Client: My target is a glutaredoxin domain-containing protein from Bacillales.

Target sequence: MKITLYVSDHCESCEQVLRFFKEKDLIYEVLNVTFDQRKFDQMLSEGGIATPFIVMGSQTFHVFDRDKIEVFLNTAKP

Starting minibinder: NEEREEIKEYKEKLEELAEELEEIRENQGYDEEVEVVLEVIEELLKLIEKELIDKRELKRIKKVIDVAEELIEEKRQ

A model of the two together, with the target as the first chain:
Amino acid sequence: MKITLYVSDHCESCEQVLRFFKEKDLIYEVLNVTFDQRKFDQMLSEGGIATPFIVMGSQTFHVFDRDKIEVFLNTAKP
Amino acid sequence: NEEREEIKEYKEKLEELAEELEEIRENQGYDEEVEVVLEVIEELLKLIEKELIDKRELKRIKKVIDVAEELIEEKRQ
């Protein structure tokens, strides 16, 4: 399952997301959209409007909700 | 001119969507997605008032409108 984390500079909630995924034994990509137009456009194309924006396979999360993300991880990995 | 009229139309749409989302908050209580969309709309409205909307933010406005409309439809079902 592909995991992409869209983040920006000066974003406390982005730091919480990064800390959470760092503690998991998962492979993920971090895209900082602060000064990168291509990454910003990519975030928009996936439905994101603000950072943090979390994409996990076909599922997206506009908010860092630990419980919802953990449920999704458990159900996506039988 | 035409560019300013387009942004004015987006401003009016964003204000309408914010009002609908605030109504949802009042009727259904706290929802993190509603709060995120409202915060972004408020930020964009401030940028419009300061005349600080460039192509990057214009793309964001269009996406925010789509996301807000979908969220409102979802919450009202």

Consultant: All structures and binding effects here are computed rather than measured, so they may be mistaken.

Client: Binder Arg60, on helix 3, rests against target Phe40 and hydrogen-bonds to the backbone of target Ile49. Is Arg60Leu predicted to tighten binding enough to be worth synthesizing?

Consultant: Probably not; predicted binding is about the same, so the starting design stays. Leucine loses the hydrogen bond but lies against both target residues, and that nonpolar contact may compensate.

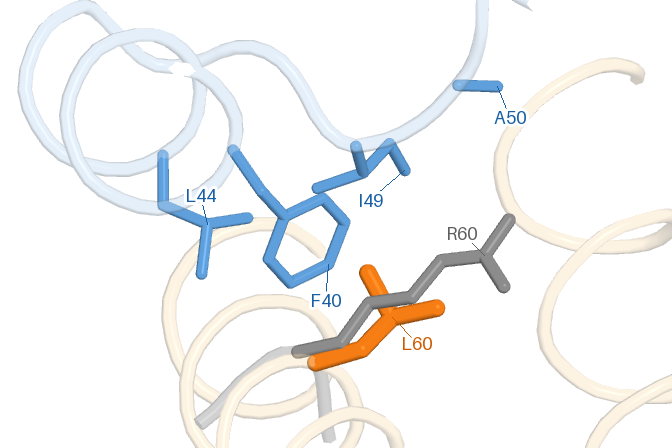
Arg60Leu beside target Phe40 and Ile49, with the old side chain gray, the new one orange and target residues blue. Throughout, dashed lines are the polar contacts of just the one model drawn; the description keeps to bonds found in a majority of the models.

Client: Binder Lys63 touches target Leu44, Gly47 and Ile49 and hydrogen-bonds to the Leu44 backbone. Does changing it too, in Arg60Leu/Lys63Phe, damage the interface?

Consultant: Yes, binding is predicted to suffer badly, and no reliable bound arrangement emerges. Since Arg60Leu alone is tolerated, suspicion falls on phenylalanine, whose bulky ring cannot supply lysine's hydrogen bond.

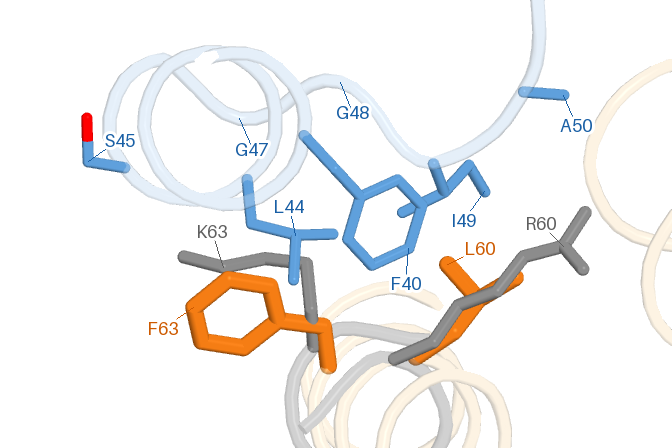
Arg60Leu/Lys63Phe with target Phe40, Leu44, Gly47 and Ile49.

Client: Binder Glu32 and Val36, on helix 2, meet target Val63, while binder Arg56 touches target Phe40 and hydrogen-bonds to the backbone of target Val33. Does Glu32Asp/Val36Glu/Arg56Phe improve recognition?

Consultant: No, predicted recognition worsens sharply, leaving the binder's placement uncertain. Putting a charge against a nonpolar valine could hurt, as could losing arginine's hydrogen bond, but the effects can't be separated.

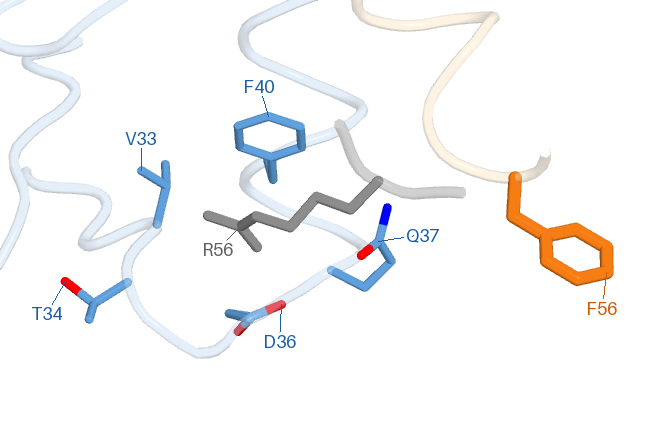
Arg56Phe laid onto the earlier design's pose, near target Val33, Gln37 and Phe40.

Client: Binder Glu33 grazes target His62 and Val63, binder Val40 contacts target Ile49, and binder Lys59 forms a salt bridge with target Asp41. Does Glu33Gly/Val40Leu/Lys59Gly compromise recognition?

Consultant: Yes, severely, in the prediction, which finds no convincing complex. The side chain making the salt bridge is gone, two glycines may loosen the helices, and leucine may crowd target Ile49.

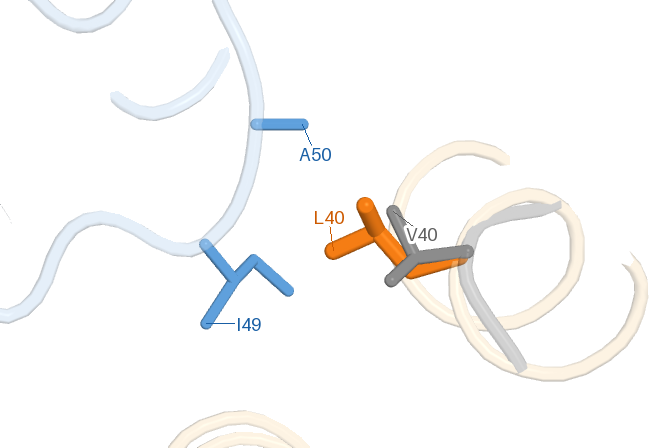
Val40Leu overlaid on the earlier design's pose, with target Ile49 and Ala50.

Client: Binder Glu2, on helix 1, has no lasting target contact, and binder Val64, on helix 3, leans on target Ile49. Is binding expected to be worse or better with Glu2Ser/Val64Ala?

Consultant: Better, by prediction, making this the best design so far. Ala64 still touches target Ile49, and Ser2 stays out of the interface. A smaller side chain at 64 may let the isoleucine settle more comfortably, though neither swap is tested alone.

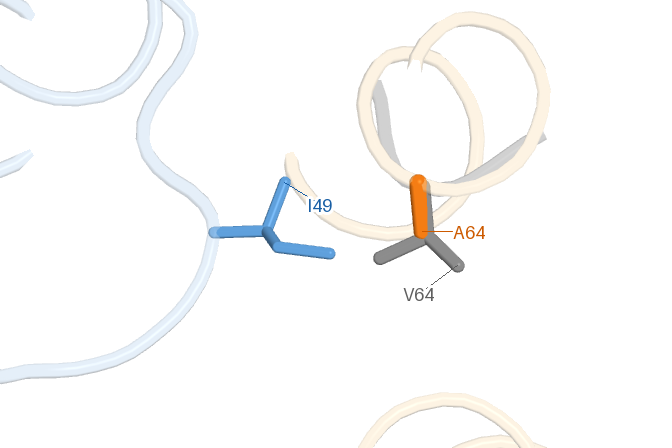
Val64Ala next to target Ile49.

Client: In that design, binder Lys63 contacts target Leu44 and Ile49, and binder Val67 contacts target Ile49 and His62. What's the forecast for Lys63Met/Val67Glu: tighter, looser or the same?

Consultant: Much looser, as modelled, with no dependable fit. Pressing a charged glutamate against target Ile49 is plausibly costly, and losing lysine's amino group may add to that.

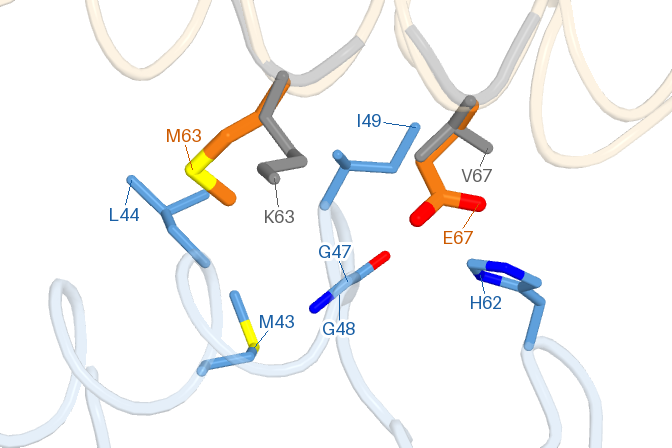
Lys63Met/Val67Glu placed on the earlier design's pose, with target Leu44, Ile49 and His62.

Client: Binder Glu33 skims target His62 and Val63, and binder Arg60 still engages target Phe40 and the Ile49 backbone. Judging by predicted binding, is Glu33Asn/Arg60Val worth making?

Consultant: No, it is expected to bind far worse. Asn33 only brushes target His62, Val60 keeps just target Phe40, and binder Ala64 parts from target Ile49. A weakened hold on that isoleucine may be the cause.

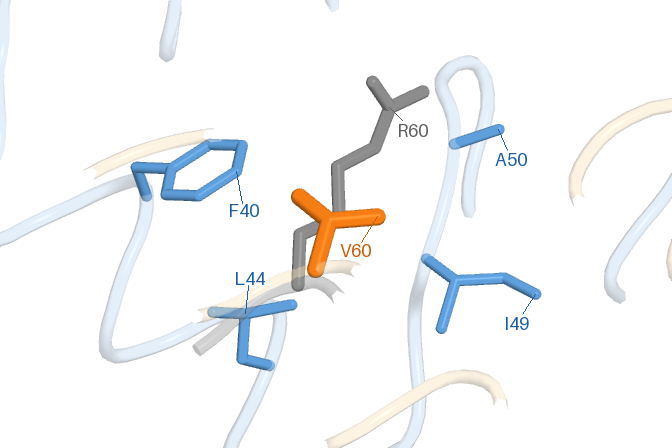
Arg60Val among target Phe40, Leu44 and Ile49.

Client: Binder Val37 lightly touches target Ile49, binder Ala64 sits against it, and binder Lys59 pairs with target Asp41. Can you tell me whether Val37Ile/Lys59Glu/Ala64Ile damages the interface?

Consultant: Yes, modelled binding suffers greatly, and the candidate can't be placed with confidence. Glutamate would face another negative charge, while two larger side chains may leave too little room for target Ile49.

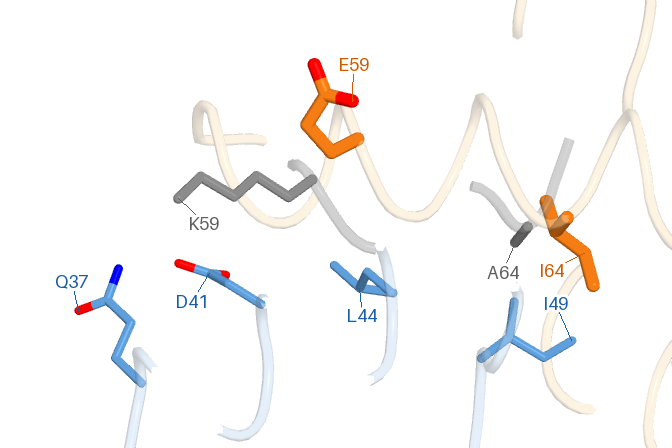
Lys59Glu/Ala64Ile with target Asp41, Leu44 and Ile49.

Client: Binder Glu32 lies against target Val63. Does Glu32Ala confer improved recognition?

Consultant: Yes, predicted recognition improves, and this becomes the best design so far. Alanine keeps that contact without carrying a charge, and it suits a helix. In the starting design the glutamate sits near target Asp65, so reduced repulsion may contribute.

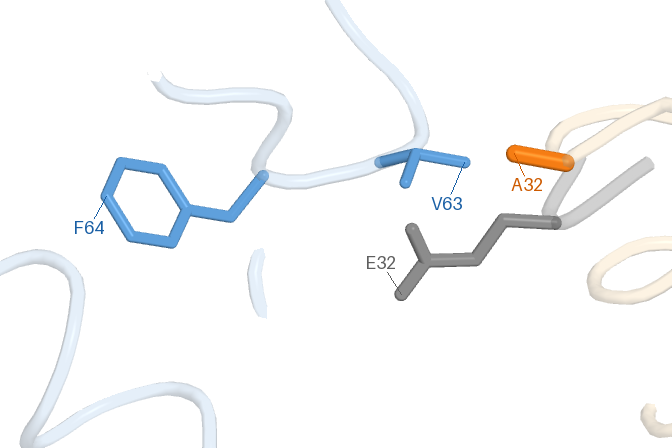
Glu32Ala beside target Val63 and Phe64.

Client: Binder Arg56 holds the target's Val33 backbone and Phe40, and binder Lys59 bridges to target Asp41. Does adding Arg56Lys/Lys59Val compromise recognition?

Consultant: Yes, recognition is predicted to weaken. Lys56 moves to target Gln37, Val59 scarcely reaches target Leu44, and binder Lys63 leaves target Ile49. Binder Glu33 and Arg60 gain contact with target Val63 and Leu44 respectively, and Glu33 pairs with target Lys68, but these apparently don't repay the lost hydrogen bond and original salt bridge.

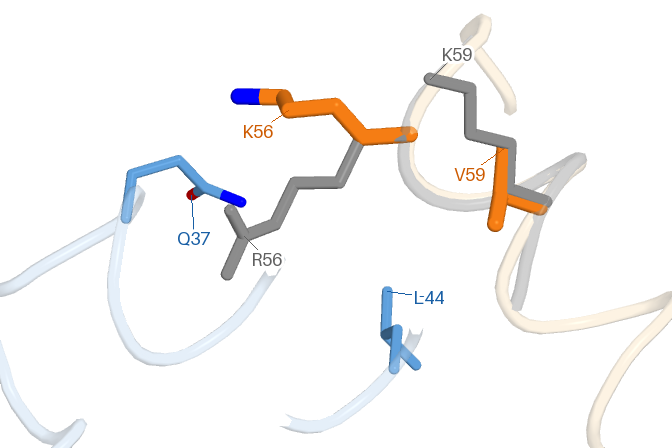
Arg56Lys/Lys59Val with target Gln37 and Leu44, the old binder laid onto the new pose.

Client: Binder Val40 meets target Ile49, and binder Arg56 meets target Val33 and Phe40. Should I expect worse or better binding with Val40Leu/Arg56Tyr?

Consultant: Far worse, the prediction says, with no trustworthy arrangement to inspect. Leucine may be too large here, and tyrosine's rigid ring may be unable to reproduce arginine's backbone hydrogen bond.

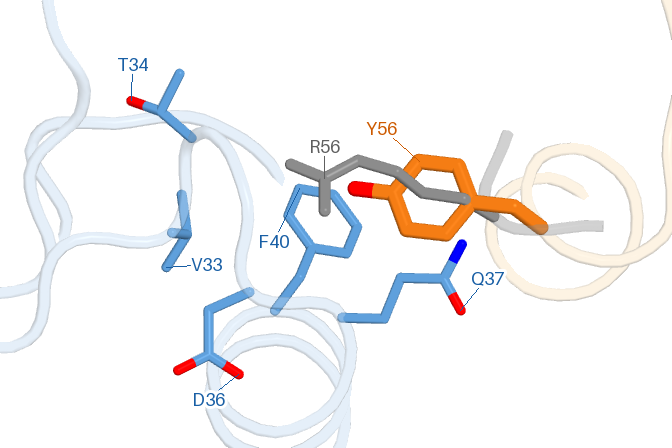
Arg56Tyr near target Val33, Thr34 and Phe40.

Client: Starting from those same contacts, give me a verdict on Val40Ala/Arg56Lys: predicted to be tighter, looser or the same?

Consultant: Much looser, as computed. Ala40 still touches target Ile49, Lys56 keeps target Phe40 and bonds to the backbone of target Thr34 instead, and binder Arg60 gains target Leu44. These contacts don't explain so large a drop.

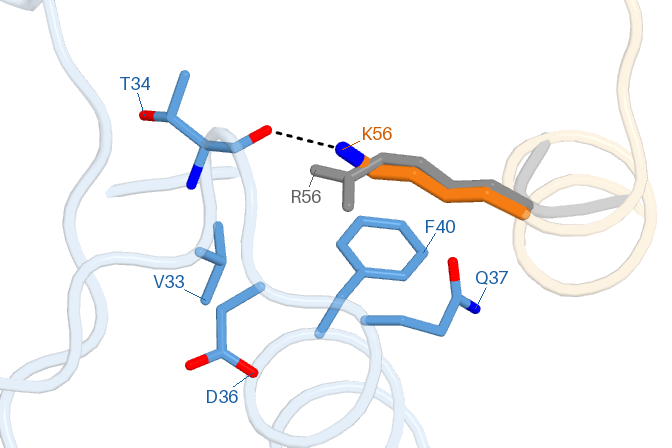
Arg56Lys near target Val33, Thr34 and Phe40.

Client: Binder Val36 covers target Val63, binder Arg60 engages target Phe40 and Ile49, and binder Ala64 also meets Ile49. Is Val36Ser/Arg60Tyr/Ala64Trp worth synthesizing?

Consultant: No, it is predicted to bind far worse, and no clear binding mode appears. Two large rings may overfill the space around target Ile49, while serine offers target Val63 less nonpolar surface.

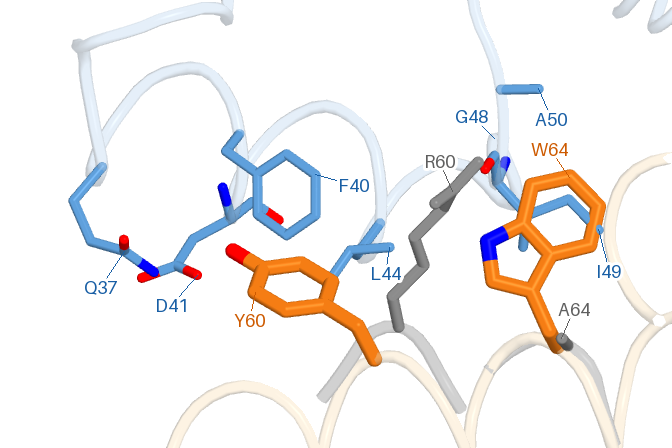
Arg60Tyr/Ala64Trp superimposed on the earlier design's pose, with target Phe40, Leu44 and Ile49.

Client: Given binder Arg60's contacts with target Phe40 and the Ile49 backbone, does Arg60Val alone damage the interface?

Consultant: Yes, predicted binding suffers heavily. Valine touches target Phe40 but gives up the hydrogen bond without reaching target Ile49. Leucine, one carbon longer, spans both, which suggests that reach matters here.

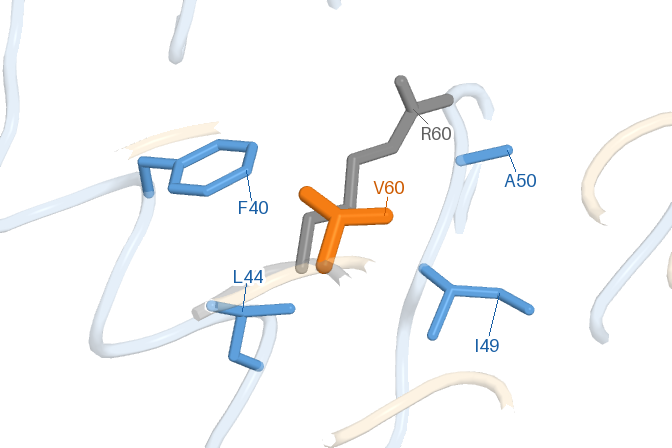
Arg60Val with target Phe40, Ile49 and Ala50.

Client: Along helix 3, binder Arg56 contacts target Val33 and Phe40, binder Lys59 target Asp41, and binder Lys63 target Leu44 and Ile49. Does Arg56Leu/Lys59Asn/Lys63Phe improve recognition?

Consultant: No, computed recognition worsens greatly, and the partners find no settled orientation. Removing three positive side chains, along with their hydrogen bonding and salt bridge, may strip away what aligns this helix.

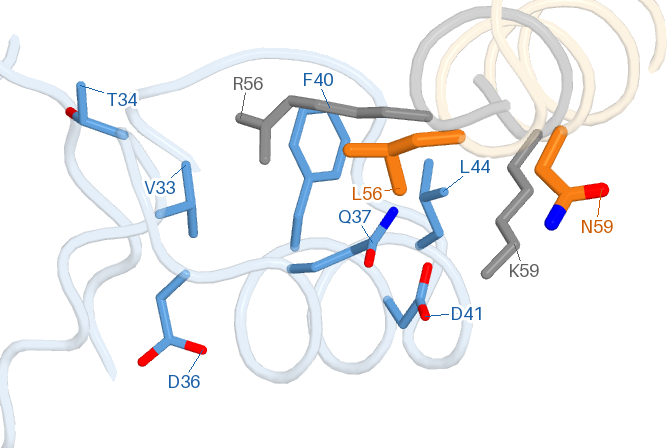
Arg56Leu/Lys59Asn with target Val33, Phe40 and Asp41.

Client: Binder Glu33 makes only glancing contact with target His62 and Val63. Does Glu33Pro compromise recognition?

Consultant: Yes, modelled recognition declines. Proline makes no persistent target contact, although binder Lys63 regains its hydrogen bond to the backbone of target Leu44. Lacking a backbone amide hydrogen, proline may disturb helix 2.

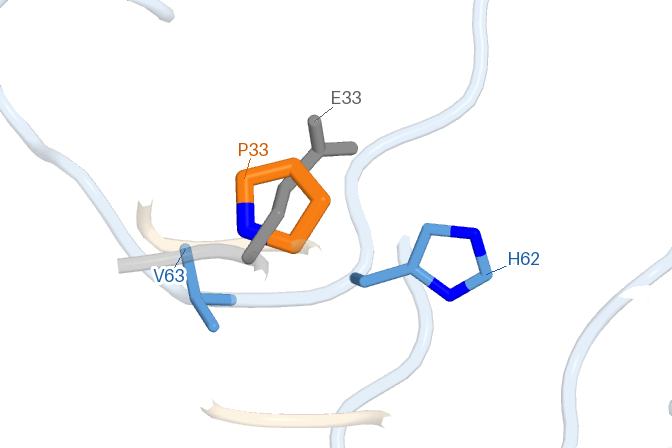
Glu33Pro beside target His62 and Val63.

Client: Binder Lys63 lies across target Leu44 and Ile49. Is predicted binding worse or better with Lys63His?

Consultant: Worse, as modelled. Histidine touches target Leu44 and Gly47 and bonds to the Leu44 backbone, but misses Ile49. Binder Arg56 leaves the target's Val33 backbone for Gln37 and Asp41, binder Lys59 trades its salt bridge for contact with target Leu44, and binder Ala32 loses target Val63. That wider rearrangement may be the cost.

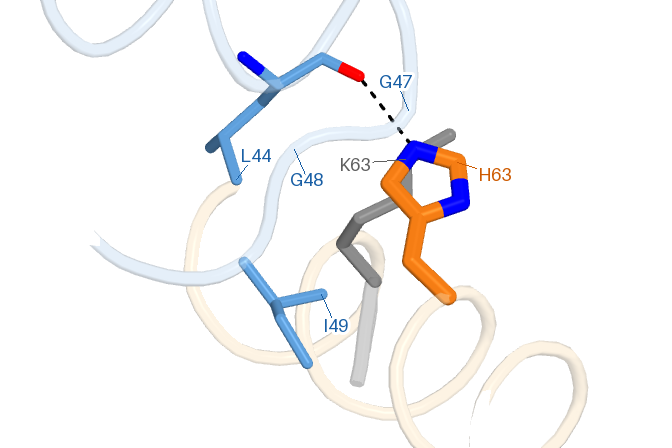
Lys63His with target Leu44, Gly47 and Ile49.

Client: Binder Arg60 engages target Phe40 and the Ile49 backbone, while binder Glu69 and Leu71, farther along helix 3, have no stable target contacts. Your verdict on Arg60Leu/Glu69Arg/Leu71Met: expected to be tighter, looser or the same?

Consultant: Tighter, by prediction, so it is now the best design so far. Leu60 spans target Phe40 and Ile49, Met71 brushes target His62, and Arg69 has no steady partner. Binder Glu33 now rests on target His62 and hydrogen-bonds to its backbone, and binder Val37 closes onto target Ile49 as binder Ala64 lets go. Arg60Leu alone is neutral in the starting design, so the gain may depend on its companions or on the swaps already carried forward.

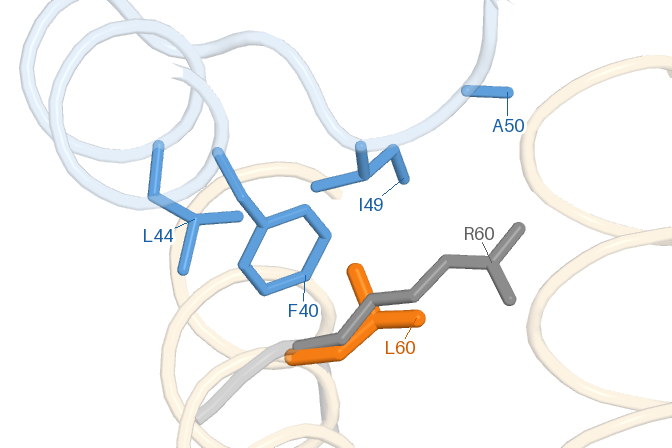
Arg60Leu among target Phe40, Leu44 and Ile49.

Client: Binder Lys63 now touches target Leu44 and Ile49 and bonds to the Leu44 backbone, while binder Asp66 has no regular target contact. Does its predicted binding make Lys63His/Asp66Ile worth synthesizing?

Consultant: Probably not; predicted binding is about unchanged, so neither swap is kept. Histidine touches only target Leu44, and Ile66 stays clear of the interface. The contacts don't explain why histidine is tolerated here; the altered background or Asp66Ile could be responsible.

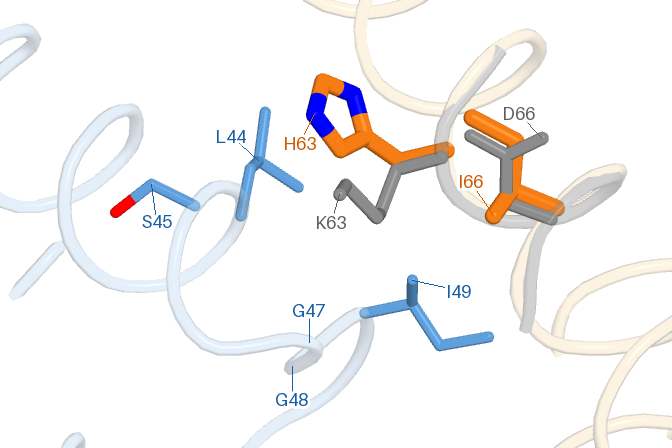
Lys63His/Asp66Ile with target Leu44, Gly47 and Ile49.

Client: Which design comes out best overall?

Consultant: The one carrying Glu2Ser/Glu32Ala/Arg60Leu/Val64Ala/Glu69Arg/Leu71Met. It is predicted to bind far better than the start, with a confidently modelled interface.

Its sequence: NSEREEIKEYKEKLEELAEELEEIRENQGYDAEVEVVLEVIEELLKLIEKELIDKRELKLIKKAIDVAREMIEEKRQ

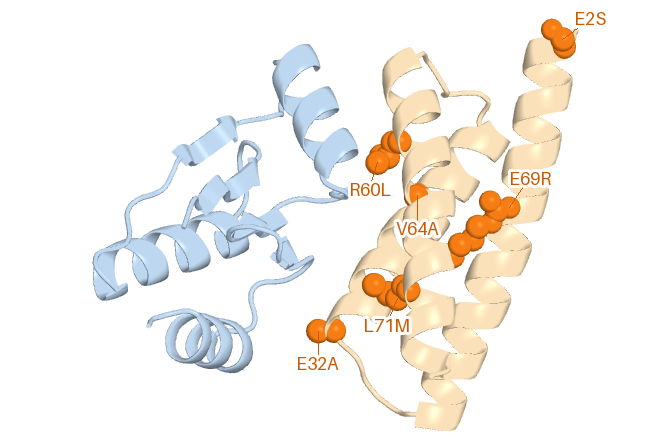
The whole final complex, with the target pale blue, the binder pale orange and side chains that differ from the start as orange spheres.

Client: What does this target want from a binder?

Consultant: The predictions favor a snug nonpolar surround for target Ile49, supplied by binder Val37, Val40, Leu60, Val67 and the carbon chain of Lys63. Binder position 60 needs to reach both target Phe40 and Ile49, as leucine and arginine do and valine doesn't. Alanine appears to suit binder position 64. Against target Val63, the favored binder residues are small or modest and uncharged, Ala32 and Val36.

Around that center, they favor long polar side chains: binder Arg56 to the backbone of target Val33, binder Lys59 to the charge of target Asp41, binder Lys63 to the backbone of target Leu44, and binder Glu33 to the backbone of target His62.

In the binder, single swaps argue against valine at 60 and proline at 33, while histidine at 63 depends on context. With less certainty, because the swaps come in groups, the predictions also disfavor replacing Val40, Arg56 or Lys59, putting glutamate at 36 or 67, adding glycines to the helices, and placing bulky nonpolar side chains at 63 or 64.